# Designing an antibody Fv against a FeoA-like protein

The target was the ferrous iron transporter FeoA-like domain-containing protein from Aureispira.

Target sequence: MVLTDLNVGEKAIIENFNNPQVELVMTDMGCPLGTTIELYHKTLSNGPISIKTASGNLLAIRSNEAKNLTIRKQ

Starting Fv, numbered sequentially along each chain: VH: EVQLVESGGGLIQPGGSLRLSCAASGLTLSRYSMHWVRQAPGKGLEWVSVLLSSGRILYADSVKGRFTISRNNSKNTLYLQMNSLRAEDTAIYYCARRKQFAFQSWGQGTLVTVSS VL: DIQMTQSPSSVSASVGDRVTITCRASQGDDNFFAWYQQKPGKAPQLLIYAASNLQSGVPPRFSGSGSGTDFTLTITSLQPEDFASYYCQQMNPYGQNTFGGGTKVEIK

All structures and binding effects described here were predicted by computation, not measured.

## 1. Heavy L58→R

Computed binding went up with heavy L58→R, and this mutant became the current lead. The CDR-H2 leucine had made no consistent contact, while the longer arginine just grazed target P20. The pose also shifted, and so faint a contact does not by itself explain the gain.

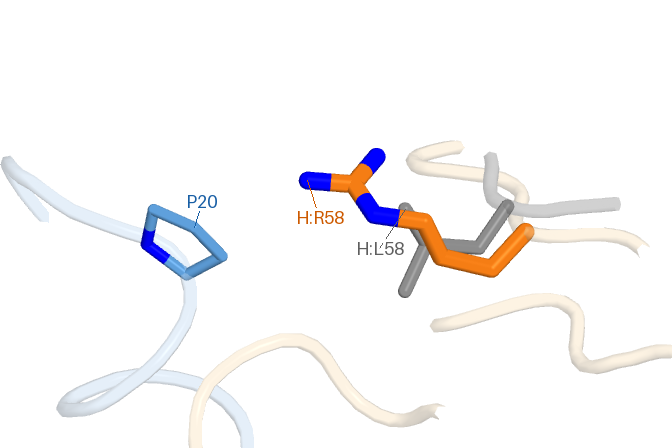
Heavy L58→R near target P20, with the old side chain in gray, the new one in orange and target residues in blue. These views use one predicted model apiece and draw its polar contacts as dashes; the text counts only contacts that most of the models share.

## 2. Heavy R56→G + light P93→F

Heavy R56→G + light P93→F ranked far lower than the current lead. In CDR-H2, R56 had formed a salt bridge with target E23, hydrogen-bonded to the F17 backbone and rested against P20. In CDR-L3, P93 had lain against target Q21. The mutant could not be placed reliably, and either mutation might have been responsible.

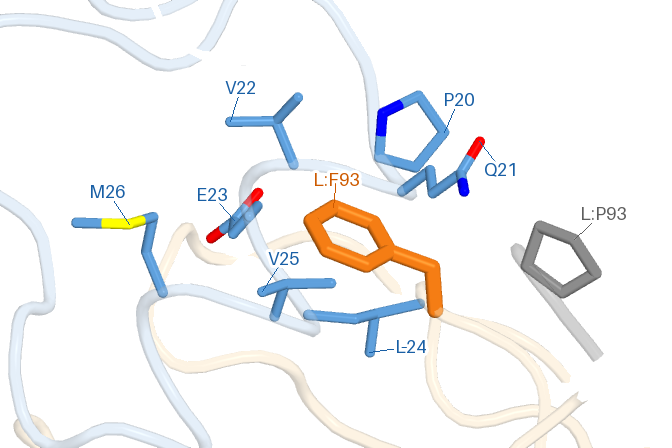
Light P93→F laid onto the earlier pose, beside target P20 through M26.

## 3. Heavy F101→Y + light Y94→I

The calculation strongly disfavored heavy F101→Y + light Y94→I. The F101 ring in CDR-H3 had sat against target D28 and M29, while Y94 in CDR-L3 only brushed L24. No dependable pose emerged. The added hydroxyl may have fitted poorly at 101, but its effect could not be separated from the loss of the ring at 94.

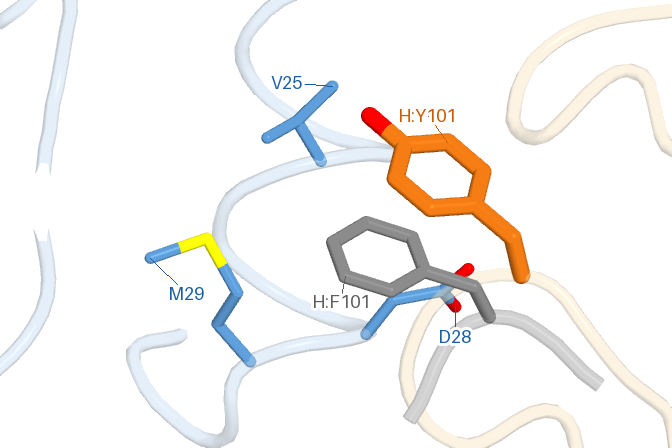
Heavy F101→Y laid onto the earlier pose, with target V25, D28 and M29.

## 4. Heavy R56→S

With heavy R56→S, computed binding fell sharply. Serine is neutral and short, so it could not replace the salt bridge to target E23 and probably could not reach the F17 backbone. The pose became uncertain, suggesting that losing this arginine could alone have accounted for mutant 2.

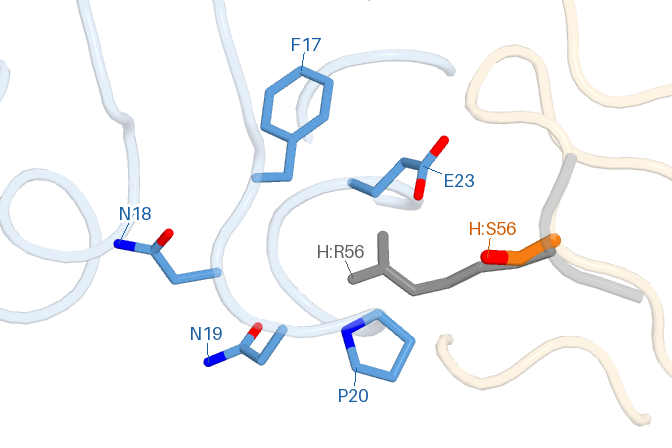
Heavy R56→S laid onto the earlier pose, with target F17, N18, N19, P20 and E23.

## 5. Heavy S53→N

Heavy S53→N came out about level with the current lead and was not kept. The CDR-H2 serine had hydrogen-bonded to target E23. In a shifted pose, the asparagine bonded to the backbone of target L58 instead. Heavy Q100 gained a hydrogen bond to target H41, while light D30 and Y94 met target R62 and M29, respectively. The new contacts apparently offset what was lost.

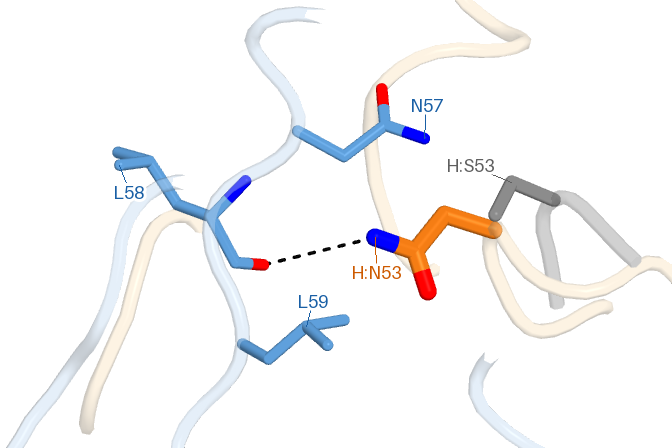
Heavy S53→N near target N57, L58 and L59, with the old binder laid onto the new pose.

## 6. Heavy F101→A

The predicted effect of heavy F101→A was strongly negative. Alanine removed the ring that had covered target D28 and M29, and the complex could no longer be modelled with confidence. A methyl group probably buried too little of this helical surface.

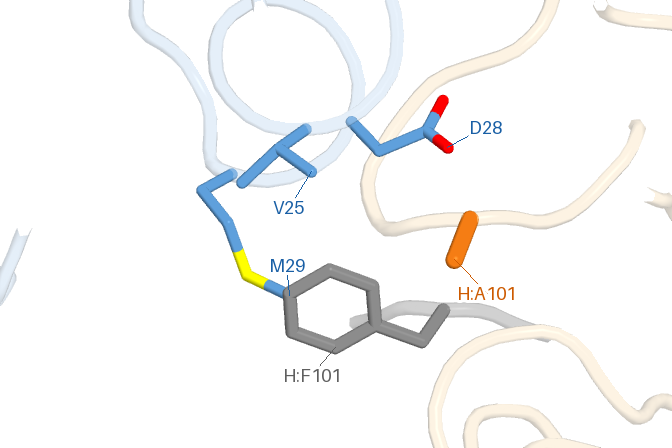
Heavy F101→A beside target V25, D28 and M29.

## 7. Heavy F101→L + light F32→G

Heavy F101→L + light F32→G came out behind in the prediction. This removed both the ring against target D28 and M29 and the CDR-L1 ring against target V25, leaving no reliable pose. Leucine kept position 101 hydrophobic, but that was not enough in a mutant also lacking light F32.

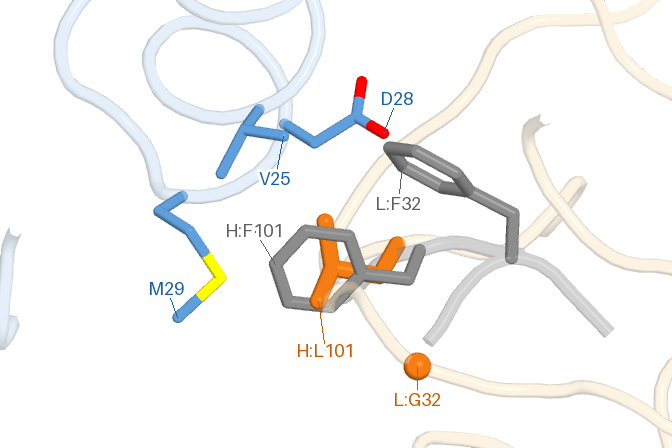
Heavy F101→L + light F32→G, with target V25, D28 and M29.

## 8. Heavy Q100→P

Computed binding hardly changed with heavy Q100→P, so the current lead stayed. Q100 in CDR-H3 had shared a main-chain hydrogen bond with target D28. Proline, which has no amide hydrogen to donate, lay against target S50 in a different pose. Heavy S54 now bonded to the target D28 backbone, heavy R56 leaned on D28, and light Y94 reached target M29, perhaps compensating.

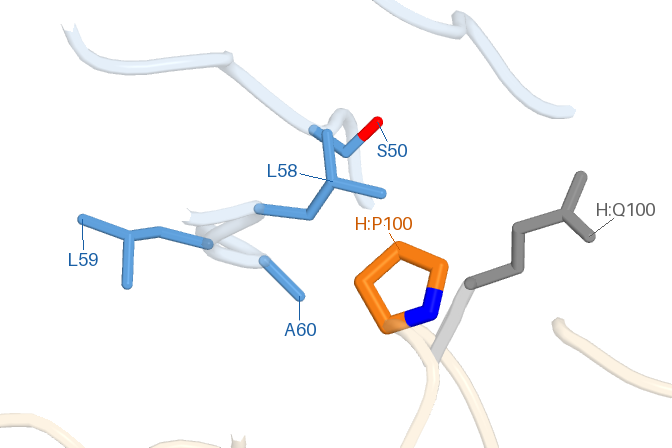
Heavy Q100→P near target S50, L58, L59 and A60, with the old binder laid onto the new pose.

## 9. Light P93→I

Light P93→I ranked much lower. The proline had nestled against target Q21, and the isoleucine mutant had no trustworthy placement. Since proline restricts the backbone, it may have held CDR-L3 in a suitable shape. Both positions changed in mutant 2 had now proved sensitive on their own.

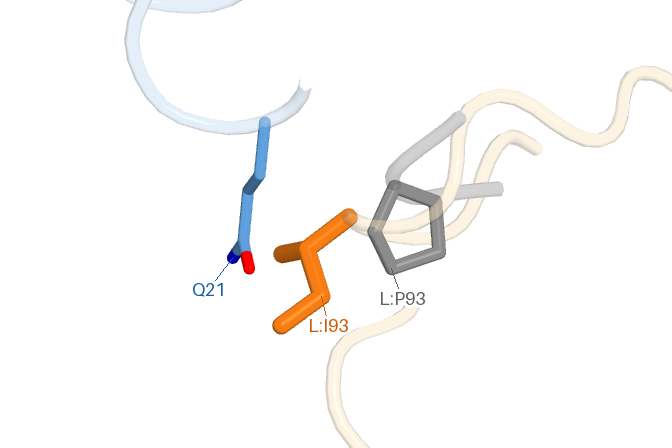
Light P93→I laid onto the earlier pose, beside target Q21.

## 10. Heavy L52→A + light G95→E

The predicted effect of heavy L52→A + light G95→E was roughly neutral, and neither mutation was carried forward. L52 in CDR-H2 had pressed against target E23 and L24, and G95 in CDR-L3 had skimmed L24. Neither replacement held a lasting contact. The pose moved and light D30 met target R62, but the contacts did not clearly explain why the loss was tolerated.

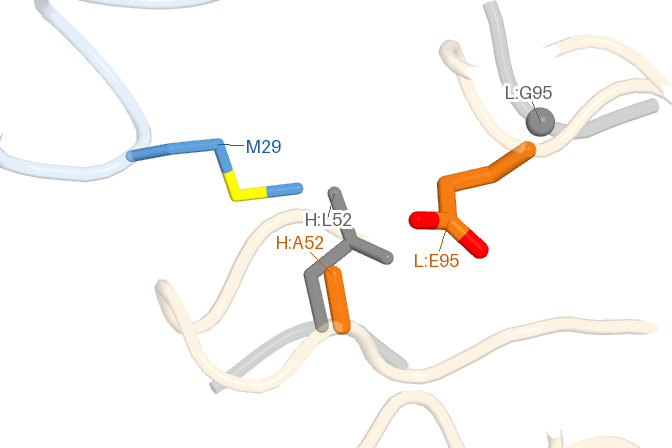
Heavy L52→A + light G95→E with target M29, the old binder laid onto the new pose.

## 11. Heavy F101→G + light F32→L

Computed binding went down for heavy F101→G + light F32→L, and the pose was uncertain. Glycine left no side chain to cover target D28 and M29, while leucine replaced the ring on target V25. As in mutant 7, the drop was smaller than with heavy F101→A alone, a difference the contacts did not explain.

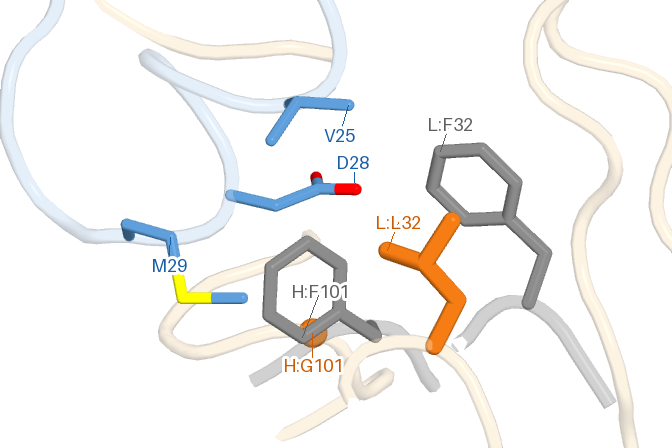
Heavy F101→G + light F32→L, with target V25, D28 and M29.

## 12. Heavy R56→E

Heavy R56→E was heavily disfavored by the calculation. It put a negative charge where arginine had paired with target E23, and no convincing pose was found. Repulsion may have contributed, but neutral serine had also fared very poorly, so the simplest inference was that the arginine's own interactions were needed.

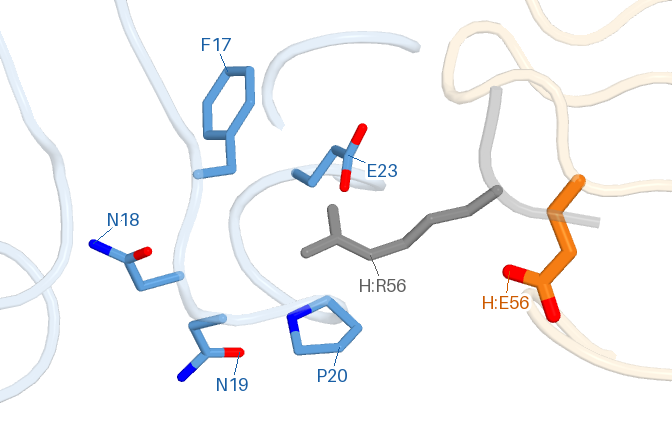
Heavy R56→E beside target F17, N18, N19, P20 and E23.

## 13. Heavy R98→G + light M91→L

Heavy R98→G + light M91→L finished far behind in the prediction. R98 in CDR-H3 had lain against target D28 and formed a salt bridge with it, whereas M91 in CDR-L3 had only slight contact with L24 and D28. The mutant's placement was unreliable. The lost charge pair was the likelier cause, although neither mutation was tested alone.

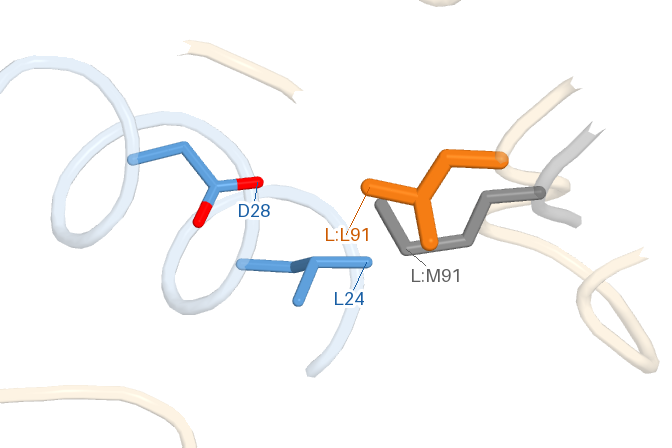
Light M91→L beside target L24 and D28.

## 14. Heavy K99→R + light N31→R

Computed binding rose sharply with heavy K99→R + light N31→R, making this the current lead. In CDR-H3, K99 had only grazed target D28, while R99 settled against the loop residue G30. In CDR-L1, N31 had lacked a stable partner, while R31 formed a salt bridge with target E65 and lay against R62 despite their like charges.

The pose shifted, adding a backbone hydrogen bond from heavy S53 to target E23 and a contact between heavy R56 and target N19. It also brought light D29 near the similarly charged target E65. The longer reach of both arginines plausibly helped, but neither could be credited alone.

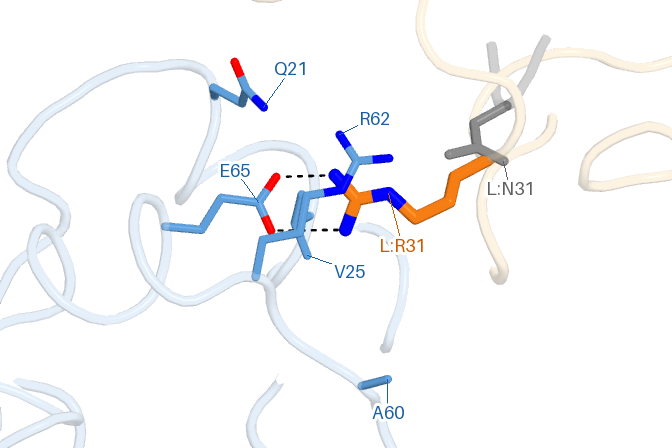
Light N31→R with target Q21, V25, A60, R62 and E65.

## 15. Light G95→A

Light G95→A ranked higher and became the current lead. Glycine had scarcely reached target L24, whereas alanine's methyl group fitted against it. Light F32 gained contact with target V25, although heavy S53 lost its backbone bond to E23 and heavy R56 left N19 and P20. A small nonpolar group seemed to suit this spot, where the glutamate of mutant 10 had found no steady partner.

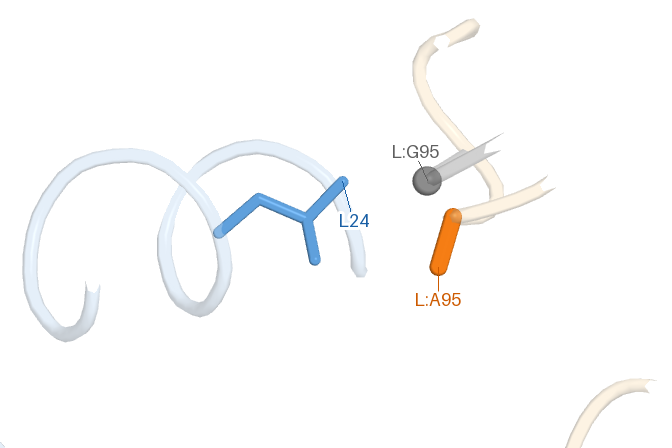
Light G95→A beside target L24.

## 16. Heavy F101→I

For heavy F101→I, the predicted effect was large and negative, so the current lead was retained. The phenylalanine had spanned target V25, D28 and M29, and the mutant gave no dependable pose. Isoleucine is hydrophobic but branched, which suggested that the size and flat shape of the ring mattered too.

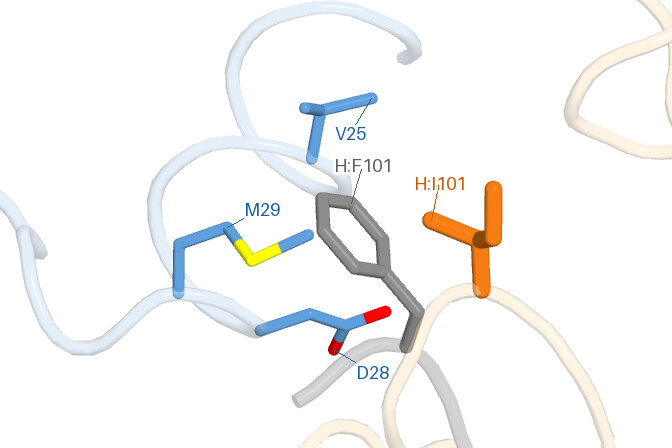
Heavy F101→I beside target V25, D28 and M29.

## The resulting design and what the target wants

The best design was mutant 15, carrying heavy L58→R + heavy K99→R + light N31→R + light G95→A. It ranked far above the start, with a moderately confident predicted interface.

Final sequence: VH: EVQLVESGGGLIQPGGSLRLSCAASGLTLSRYSMHWVRQAPGKGLEWVSVLLSSGRIRYADSVKGRFTISRNNSKNTLYLQMNSLRAEDTAIYYCARRRQFAFQSWGQGTLVTVSS VL: DIQMTQSPSSVSASVGDRVTITCRASQGDDRFFAWYQQKPGKAPQLLIYAASNLQSGVPPRFSGSGSGTDFTLTITSLQPEDFASYYCQQMNPYAQNTFGGGTKVEIK

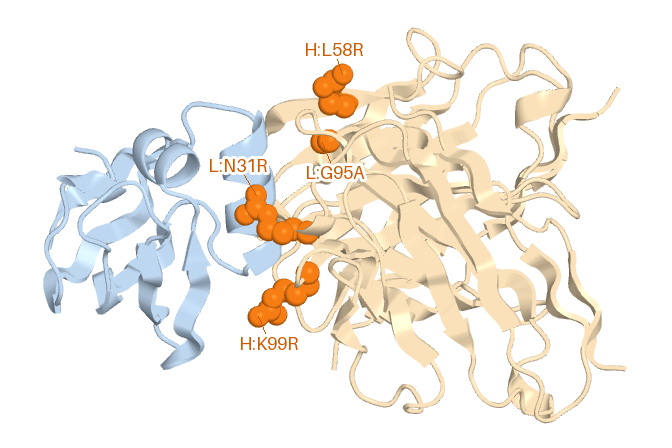
The final complex, with the target in pale blue, the binder in pale orange and side chains that differ from the start as orange spheres.

The predictions favored a binder that paired the acidic residues E23 and D28 on the target's helical surface with arginines at heavy 56 and 98, the evidence being more direct for 56. Hydrogen bonds from heavy S54 to E23 and from the heavy Q100 backbone to D28 accompanied these pairs.

The nearby nonpolar surface was best served by phenylalanine at heavy 101, over target V25, D28 and M29. Target L24 was met by heavy L52, light F32, light M91 and a small alanine at light 95, while proline at light 93 suited target Q21. At the edge, light R31 paired with target E65 and light D29 with target R62. Arginines at heavy 58 and 99 belonged to favored mutants, though neither kept a clear contact in the final model.

The calculations argued against shortening or reversing the charge of heavy R56, and against replacing heavy F101 or light P93. Removing heavy R98 also looked risky. Mutants at heavy 52, 53 and 100 were tolerated in shifted poses but offered no predicted gain.